Walking a minibinder across a guanylate kinase-like domain, one mutation at a time

The target is a guanylate kinase-like domain-containing protein from Desulfobulbaceae; the sequence shown may be one domain of it. Guanylate kinases transfer phosphate from ATP to GMP.

Target sequence: MKVVLITGASGSGKDSLLKGIKKNGQGHTRMVLIKRFITRPPDAHEENFFVDDSAFELLRNNDFFISCWQAHGNSYGIAANHLDSIRENSLAIVSVSRTAVKDFESKYPFVYTILVEVDRDTLKQRLLKRKREQGEAIDRRLQRQDIKVKARELIRFDNSAPLDQTVPVFNQLLSNLGAR

The binder is a minibinder of 93 residues, and the walk began from this parent sequence.

Starting binder sequence: MSSKYEEVRDKVLEILKEKLPEKYRKTVEKQLSGPNPIGEAPSGVYLFVGLSLEEGEVNIELFPLKNVKKLSEEEKKDYEEIKKAVEEVEKLF

Structure prediction before any mutation:
């Protein structure tokens, strides 16, 4: 089993790339999107499992998660049982914080980390469209994208072009990783 | 305003109750209707029934709070019975 970790700053478009992944895979490799456990309420378009804070703590205290992190006042976790149920010829795709990379690398022999990047101007425009204001908050988010990611196998993916162009390239990248 | 997630959750819960033996009703009811969505089965194993939506598709998955390979025979029976019902309900959506 190969694990692909997807990380990137808010506004990088990584969620849109994940939604564009075709489940039928090309060739013999099956791509499996691993859902996160989150403590913020979900909307109808999210592929995450919602738990409240007390349930999240219960899960964490029972070694349910392979990795946990916090962002923006919410907790996030990846269930170890979810990964352990995947077939050996599958590519497990997981969206995580950069801080989670070591937890996966310590457990699985084949881990790739894709850092989804977007140029500063494109990121700024995407963040402005989502908020309409909060220039100070946007500047702080722009600074966060300069934070380094430490990974054994790091791949940088430029997502500055329109999604109808980047999604096919992303799918091809995943297919190539699955063939290795 | 009631979200589509909550509407689907309530429908899933209603159908699961119909397909499961009564001894499992509290296990699933806590997960989909309460603030602590993790239910205890009669064997004592804790199970999470995960519901997620993606553009009109309903995904329902069952997660034990321990490694599936470490389940006792009694725990495995509860897990497999509830898992079977979850899979049947998912096919209805």
């Amino acid at each position: 089993m190969k694990v692909v970790l997807i990380t990137g700053a808010s506004g990088s478009g990584k969620d849109s790339l994940l939604k564009g992944i075709k489940k039928n895979g090309q060739g013999h490799t099956r791509m499996v999107l691993i859902k996160r456990f989150i403590t913020r309420p979900p909307d109808a378009h999210e592929e995450n499992f919602f738990v409240d804070d007390s349930a999240f703590e219960l899960l964490r205290n029972n070694d349910f998660f392979i990795s946990c992190w916090q962002a923006h006042g919410n907790s996030y976790g990846i269930a170890a049982n979810h990964l352990d149920s995947i077939r050996e010829n599958s590519l497990a795709i997981v969206s995580v914080s950069r801080t989670a990379v070591k937890d996966f690398e310590s457990k699985y022999p084949f881990v790739y980390t894709i850092l989804v990047e977007v140029d500063r101007d494109t990121l700024k425009q995407r963040l402005l469209k989502r908020k309409r204001e909060q220039g100070e908050a946007i500047d702080r988010r722009l600074q966060r994208q300069d934070i380094k990611v430490k990974a054994r196998e790091l791949i940088r993916f430029d997502n500055s072009a329109p999604l109808d162009q980047t999604v096919p390239v992303f799918n091809q990248l995943l297919s190539n990783l699955g063939a290795r | 305003m009631s979200s589509k997630y909550e509407e689907v959750r309530d429908k899933v819960l209603e159908i699961l109750k119909e397909k499961l033996p009564e001894k499992y009703r509290k296990t699933v009811e806590k997960q989909l209707s309460g603030p602590n969505p993790i239910g205890e089965a009669p064997s004592g194993v804790y199970l999470f029934v995960g519901l997620s939506l993606e553009e009109g598709e309903v995904n329902i998955e069952l997660f034990p709070l321990k490694n599936v390979k470490k389940l006792s025979e009694e725990e495995k029976k509860d897990y497999e019975e509830i898992k079977k019902a979850v899979e049947e309900v998912e096919k209805l959506f």

In its modelled pose, the binder met the target mainly through its strands and the loop after the third one. Phe63 on strand 3 sat among the target's Phe37, Phe49, Phe64 and His82, while Phe48 on strand 2 lay against Phe37 and Val51. Ile38 on strand 1 and Leu65 in the loop covered the target's Leu59, and the backbones of binder Pro64 and Lys66 hydrogen-bonded to target Asn81. Around this greasy centre ran a more polar rim: binder Ser52 and Asn59 rested on target Lys35, binder Glu61 lay on Phe49, and binder Glu54 sat close to target Glu47, a pairing of like charges. Far from the strands, Tyr5 on helix 1 touched target Pro42.

Everything here was computed, poses and outcomes alike: each verdict came from how a structure prediction model scored the interface, and nothing was measured in an assay. Each candidate was compared with the parent sequence, meaning the best design up to that point.

1. The first candidate carried the mutations Phe48Val, on strand 2, and Val68Phe, in the loop after strand 3. The predicted outcome was a large loss of affinity, so the parent sequence stayed as it was. In the parent, Phe48 lay on the target's Phe37 and Val51, and Val68 only grazed Asn81. The model could not place the candidate with confidence, so there were no new contacts to read. One side chain shrank and the other grew, and the pair alone could not show which change mattered.

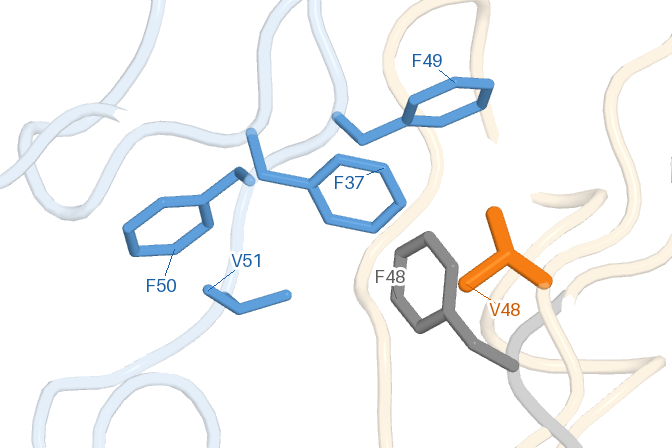
Phe48Val near target Phe37, Phe49, Phe50 and Val51, with the old side chain in gray, the new one in orange and the target's residues in blue. Each close-up shows one of several predicted models, with close polar atoms joined by dashes; the text counts only contacts that most of the models share.

2. The next candidate combined Gln31Met, on helix 2, with Asn67Gln, in the loop after strand 3. Against the parent sequence it won on predicted affinity, and it became the new parent. Residue 31 had no steady contact with the target before or after. Residue 67 kept a light touch on target Asn81 but exchanged Asp84 for Lys107, perhaps because glutamine carries the same amide on a longer side chain. Elsewhere, binder Asn36 came to rest on target Ala55. These are small changes, and they do not fully explain the gain or divide it between the two mutations.

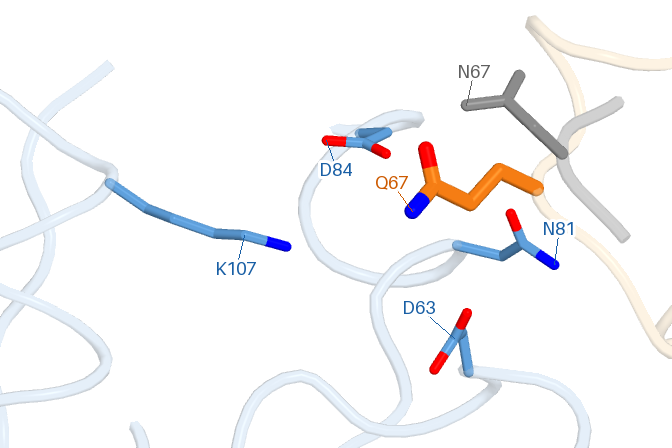
Asn67Gln near target Asp63, Asn81, Asp84 and Lys107.

3. Here Phe63Tyr and Pro64Ala were made together, side by side on strand 3. With them, the predicted association of binder and target seemed to deteriorate badly, and the parent sequence was kept. Phe63 had been packed among the target's Phe37, Phe49, Phe64, Ala79 and His82, and the backbone of Pro64 had hydrogen-bonded to Asn81. The candidate had no reliable pose. Tyrosine keeps the ring but adds a polar hydroxyl, which may suit such a greasy pocket poorly; the alanine could equally have been to blame.

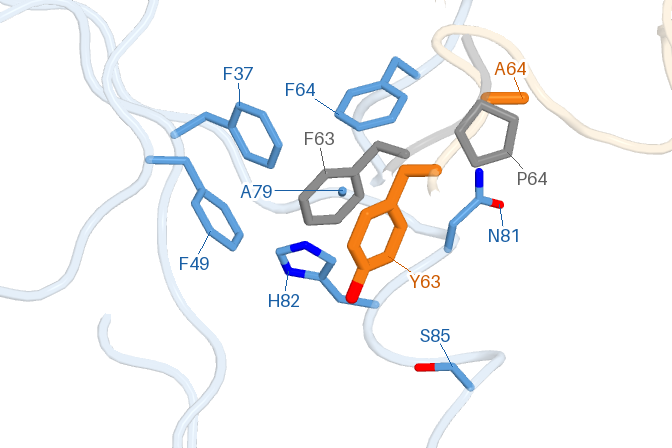
Phe63Tyr and Pro64Ala near target Phe37, Phe49, Phe64, Ala79, Asn81, His82 and Ser85.

4. This candidate joined Leu51Glu, on strand 2, to Pro64Asp, on strand 3. Predicted outcome: a large loss of affinity, with the parent sequence unchanged. Leu51 had made only light contact with the target's Asn48, Phe49 and Phe50, while Pro64 supplied its backbone hydrogen bond to Asn81. Again the model settled on no trustworthy arrangement. Both mutations brought in a negative charge, and a likely cost is placing charge beside aromatic residues such as Phe49 and Phe50, though the two effects cannot be separated.

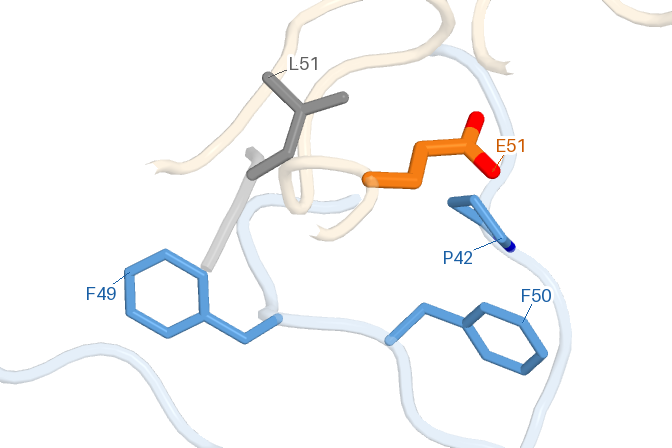
Leu51Glu near target Pro42, Phe49 and Phe50, with the candidate laid onto the parent's pose.

5. Val68Phe was now tried alone. Against the parent sequence, the candidate tied on predicted affinity, so the parent was retained. The backbone of residue 68 hydrogen-bonded to target Asn81 in both versions, and the new phenylalanine also packed on that residue. Asparagine is polar, so an aromatic ring resting on it may have added little.

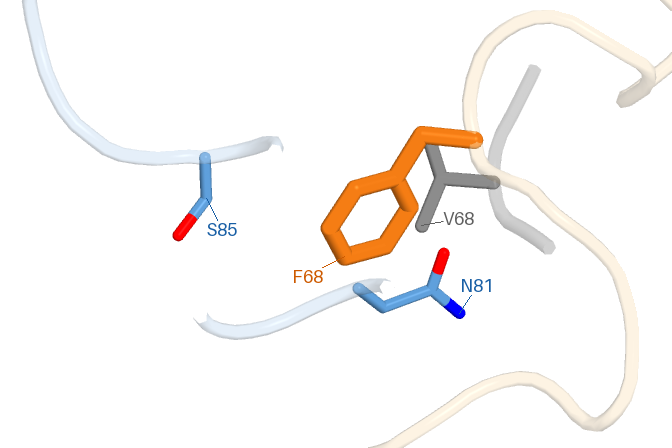
Val68Phe near target Asn81 and Ser85.

6. The candidate carried Asn36Lys, in the loop before strand 1, and Lys66Tyr, in the loop after strand 3. With this pair the predicted association seemed to deteriorate sharply, and the parent sequence stood. Asn36 had rested on the target's Ala55, and the backbone of Lys66 had hydrogen-bonded to Asn81. Neither contact could be followed, because the new complex was not modelled with confidence. A lysine's charge has little to gain from a small nonpolar residue like Ala55, which may have contributed, but the pair leaves the cause open.

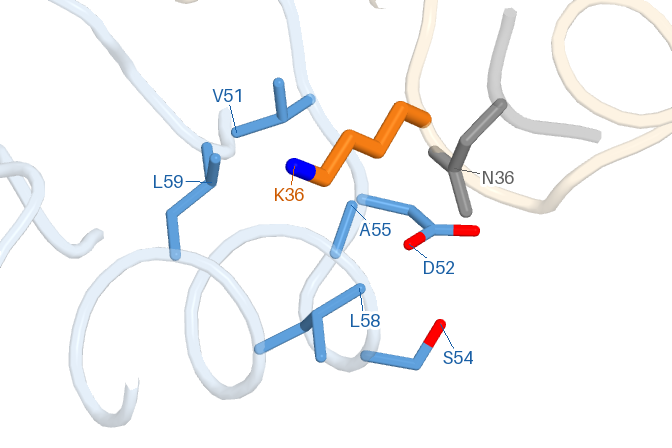
Asn36Lys near target Val51, Asp52, Ser54, Ala55, Leu58 and Leu59, with the candidate laid onto the parent's pose.

7. Two strand 2 mutations came together here, Leu51Ser and Glu54Ala. The predicted outcome was a gain of affinity, and the candidate became the parent sequence. Where Leu51 had only skimmed the target, Ser51 formed a backbone-to-backbone hydrogen bond with target Phe50. Glu54 had sat against target Glu47; Ala54 merely grazed Lys35 and Glu47. Nearby, binder Phe48 reached target Leu59, Ser52 hydrogen-bonded to Lys35, and Leu53 packed on Ala44. Relief of the repulsion between two negative charges is a plausible part of the gain, but the mutations were not tested apart.

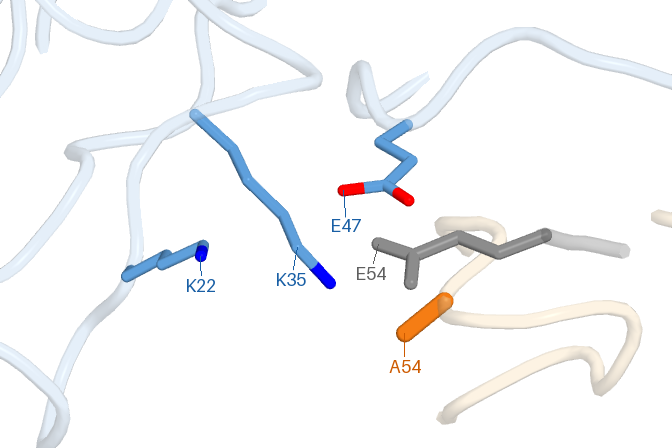
Glu54Ala near target Lys22, Lys35 and Glu47.

8. Next came Ser51Gly, on strand 2, with Glu61Trp, on strand 3. Against the parent sequence, this candidate lost heavily on predicted affinity and was set aside. Gly51 no longer made the backbone hydrogen bond to target Phe50 and only brushed Phe49. Glu61 had packed on the target's Phe49 and His82 and hydrogen-bonded to His82; Trp61 kept only Phe49. Binder Leu53 also came away from target Ala44. Tryptophan brings bulk but not glutamate's charge, which may have mattered beside His82, though the glycine shares the suspicion.

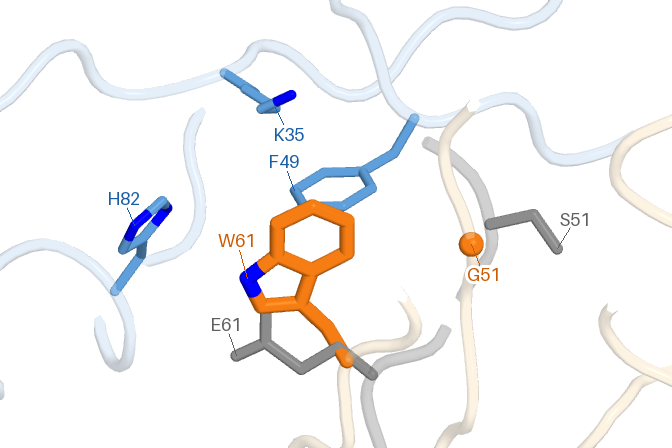
Ser51Gly and Glu61Trp near target Lys35, Phe49 and His82.

9. Val68Phe returned, alone again but on the newer parent sequence. With it, the predicted association seemed to deteriorate greatly, and the parent was kept. Locally the picture matched the earlier attempt: the backbone hydrogen bond to target Asn81 remained and the ring packed on the same residue. This time, however, binder Leu53 lost its contact with target Ala44, and Glu61 lost its hydrogen bond to His82. The same mutation had tied before, so its effect depended on the surrounding sequence, and the contacts at residue 68 do not explain the size of the drop.

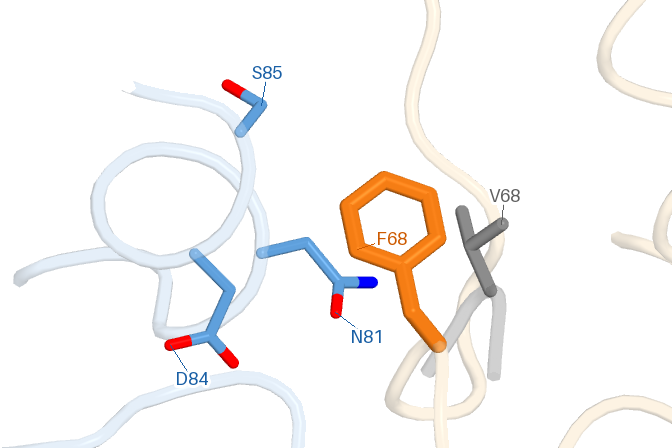
Val68Phe near target Asn81, Asp84 and Ser85, in the newer parent.

10. Phe48Val was also tried again, now by itself. The predicted outcome was a gain of affinity, and the candidate took over as the parent sequence. Phe48 had covered the target's Phe37, Val51 and Leu59; Val48 packed on Leu59 and Phe64 as the whole pose shifted. Binder Pro37 gained target Val51, and Asn59 gained Lys35, while binder Glu57 moved close to target Glu47, a like-charge pairing. In exchange, Tyr5 left Pro42, and Asn36 lost hydrogen bonds to Ser54 and to the backbone of Ala55. Perhaps the smaller, still greasy valine let the binder settle differently. Its earlier failure came in another background and alongside Val68Phe.

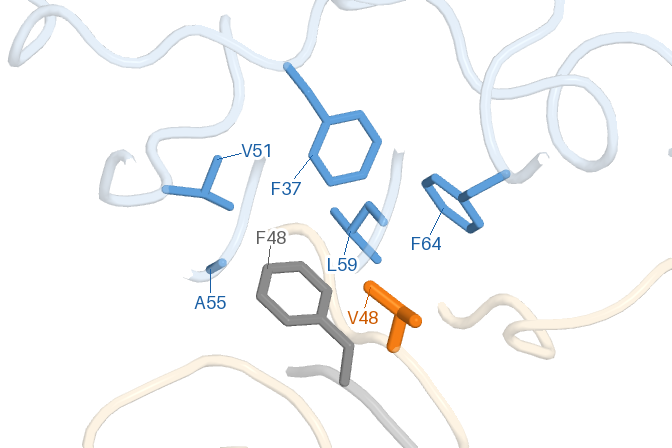
Phe48Val near target Phe37, Val51, Ala55, Leu59 and Phe64.

11. This candidate replaced two prolines, with Pro37Ala in the loop before strand 1 and Pro64Met on strand 3. Against the parent sequence it lost by a wide margin on predicted affinity, and the parent remained. Pro37 had packed on target Val51; Pro64 had packed on Asn81 and hydrogen-bonded to it through its backbone. No dependable pose emerged to show what replaced these contacts. Both mutations gave up proline's rigidity, which may have helped hold the parent's shape, but the blame cannot be divided.

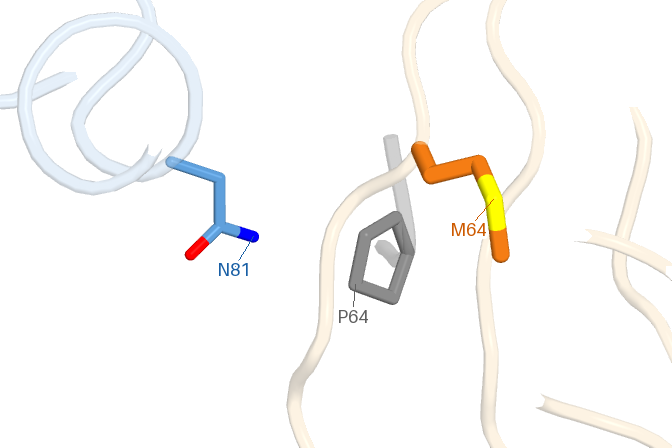
Pro64Met near target Asn81, with the candidate laid onto the parent's pose.

12. Phe63Arg was a single mutation on strand 3. With it, the predicted association seemed to deteriorate severely, and the parent sequence was unchanged. Phe63 had packed on the target's Phe37, Phe49, Phe64, Asn81 and His82. With arginine there, the model lost its confident placement. The likely reason is plain: a charged side chain is a poor substitute for an aromatic ring in a mostly aromatic pocket.

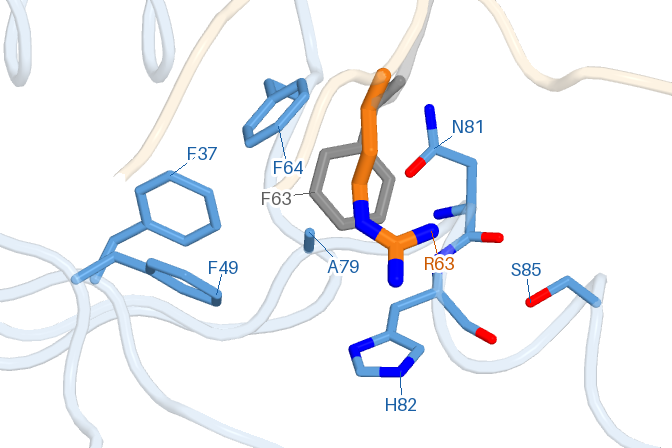
Phe63Arg near target Phe37, Phe49, Phe64, Ala79, Asn81, His82 and Ser85.

13. Phe63Ile tested the same position with a greasy side chain that has no ring. The predicted outcome was a large loss of affinity, and the parent sequence was kept. Ile63 still packed on the target's Phe37 and Phe64 but no longer on Phe49, Asn81 or His82. The pose shifted: binder Tyr46 gained target Leu58, while Pro37 lost Val51, Val48 lost Phe64 and Asn59 lost Lys35. Being hydrophobic was apparently not enough; the size and aromatic character of phenylalanine seem to matter too.

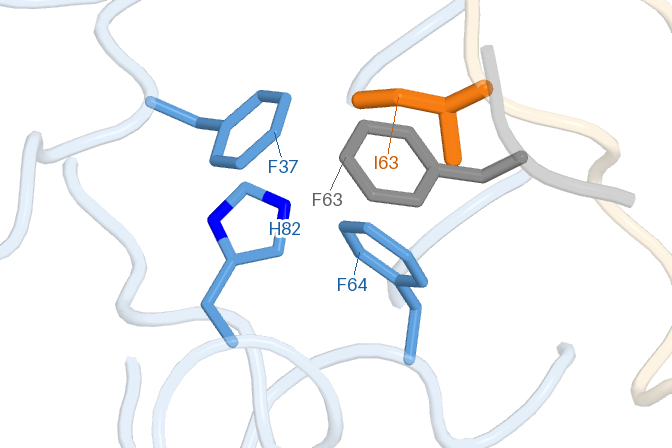
Phe63Ile near target Phe37, Phe64 and His82, with the old binder laid onto the new pose.

14. Glu55Leu altered the loop at the end of strand 2. Against the parent sequence, the candidate tied on predicted affinity, so the parent stayed. Glu55 had formed a salt bridge with target Lys19 and a hydrogen bond to His45, and leucine gave up both. The backbone-to-backbone hydrogen bond with target Ala44 survived, and binder Tyr5 regained Pro42. The lost charge pairing may have been worth little overall, or these other contacts may have offset it.

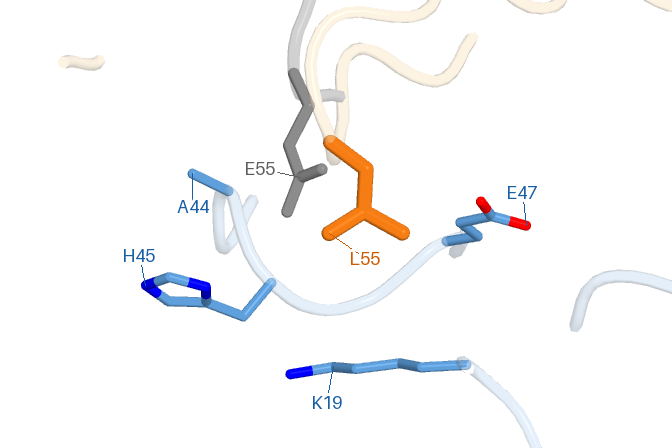
Glu55Leu near target Lys19, Ala44, His45 and Glu47.

15. Lys66Arg changed one basic residue for another in the loop after strand 3. With it, the predicted association seemed to hold, and the parent sequence was retained. The backbone hydrogen bond from residue 66 to target Asn81 was there before and after, and binder Ser52 gained one to the backbone of Asn48. Since the positive charge was kept and the main contact ran through the backbone, a tie is unsurprising.

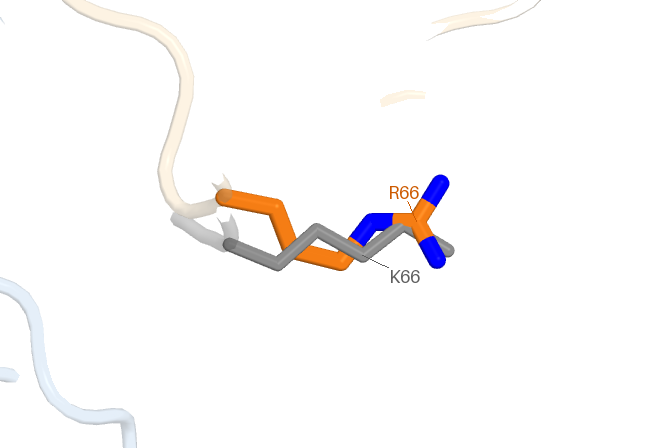
Lys66Arg, with no target residue close enough to be drawn.

16. Ile38Phe, on strand 1, was paired with Asn59Tyr, on strand 3. The predicted outcome was a large loss of affinity, leaving the parent sequence in place. Locally both residues reached further: Phe38 packed on the target's Ala55, Leu58 and Leu59 where Ile38 had touched only Leu58, and Tyr59 added Phe49 to Lys35. Yet the pose shifted, and binder Pro37 lost Val51, Val48 lost Phe64 and Phe63 lost Asn81. The added bulk may have bought local contact at the expense of the overall fit, though which residue was responsible is unknown.

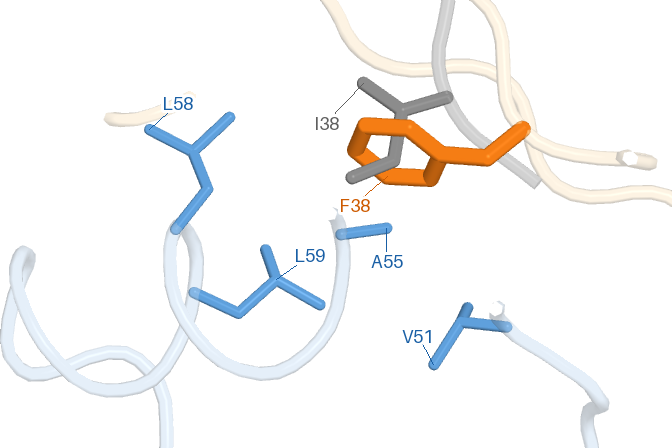
Ile38Phe near target Val51, Ala55, Leu58 and Leu59, with the old binder laid onto the new pose.

17. The candidate combined Thr27Ser, on helix 2, with Gly50Gln, on strand 2. Against the parent sequence it lost badly on predicted affinity, and the parent stood. Thr27 had no steady contact with the target, and Gly50 lay lightly against Phe37 and Phe49. Once more the model gave no firm pose. A long polar side chain where there had been none, facing two aromatic residues, is the likelier problem, but the pair does not prove it.

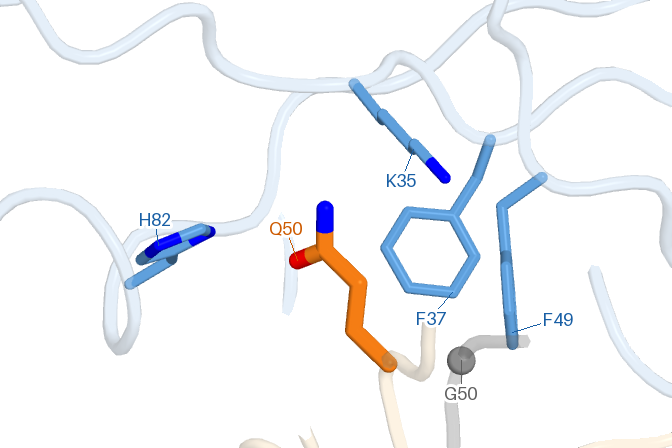
Gly50Gln near target Lys35, Phe37, Phe49 and His82.

18. Ser52Lys, on strand 2, came with Glu61Ile, on strand 3. With this pair the predicted association seemed to deteriorate markedly, and the parent sequence was kept. Ser52 had packed on the target's Glu47 and Phe49, and Glu61 on Phe49. Lysine might have been expected to welcome Glu47, but the candidate could not be placed reliably. Together the mutations added a positive charge and removed a negative one in a region that includes target Lys35, which may have been unfavorable.

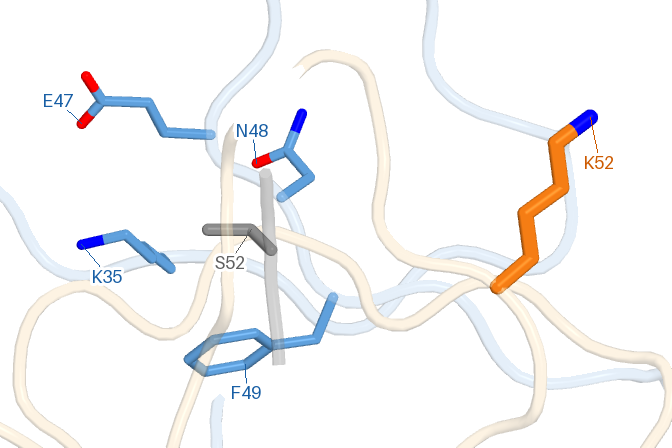
Ser52Lys near target Lys35, Glu47, Asn48 and Phe49, with the candidate laid onto the parent's pose.

The best design overall was therefore the parent left by the lone Phe48Val mutation. It also carried Gln31Met, Asn67Gln, Leu51Ser and Glu54Ala, and its predicted affinity was far better than that of the starting design.

Final binder sequence: MSSKYEEVRDKVLEILKEKLPEKYRKTVEKMLSGPNPIGEAPSGVYLVVGSSLAEGEVNIELFPLKQVKKLSEEEKKDYEEIKKAVEEVEKLF

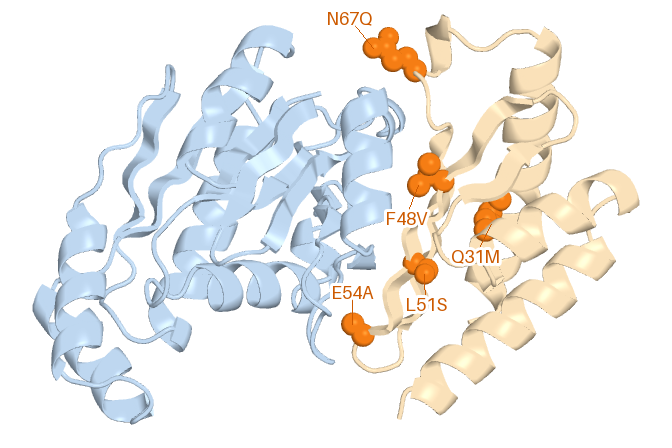
The whole final complex, with the target in pale blue, the binder in pale orange and the side chains that differ from the start as orange spheres.

What this target wants from a binder, as far as the predictions show, is first an aromatic side chain at the centre. They favor phenylalanine at binder position 63, against the target's Phe37, Phe49, Phe64 and His82: arginine and isoleucine each failed alone, and tyrosine failed in a pair. Around it they favor modest greasy residues, with valine at 48 facing Leu59 and Phe64, and isoleucine at 38 facing Leu58. The case for 38 is weaker, since phenylalanine was tried there only with a second mutation.

Along strand 2, the predictions favor small side chains: glycine at 50, serine at 51 and 52, and alanine at 54, where a glutamate would face the target's Glu47. Each of these rests on paired mutations. Glutamate at 61 also looks worth keeping beside Phe49, since both replacements failed, though always in company.

At target Asn81, the binder's backbone does much of the work. Proline at 64 is the safer choice, as every pair that replaced it did badly. A basic residue suits 66, where arginine matched lysine, and valine is safer than phenylalanine at 68, where the result changed with the background. Position 55 appears tolerant, even without its salt bridge to Lys19.

The things to avoid are charge or extra polarity in the aromatic pocket, added negative charge near Glu47, and bulk that gains a local contact but shifts the whole binder. It also pays to retest a mutation when the parent changes: Phe48Val and Val68Phe both fared differently in different company.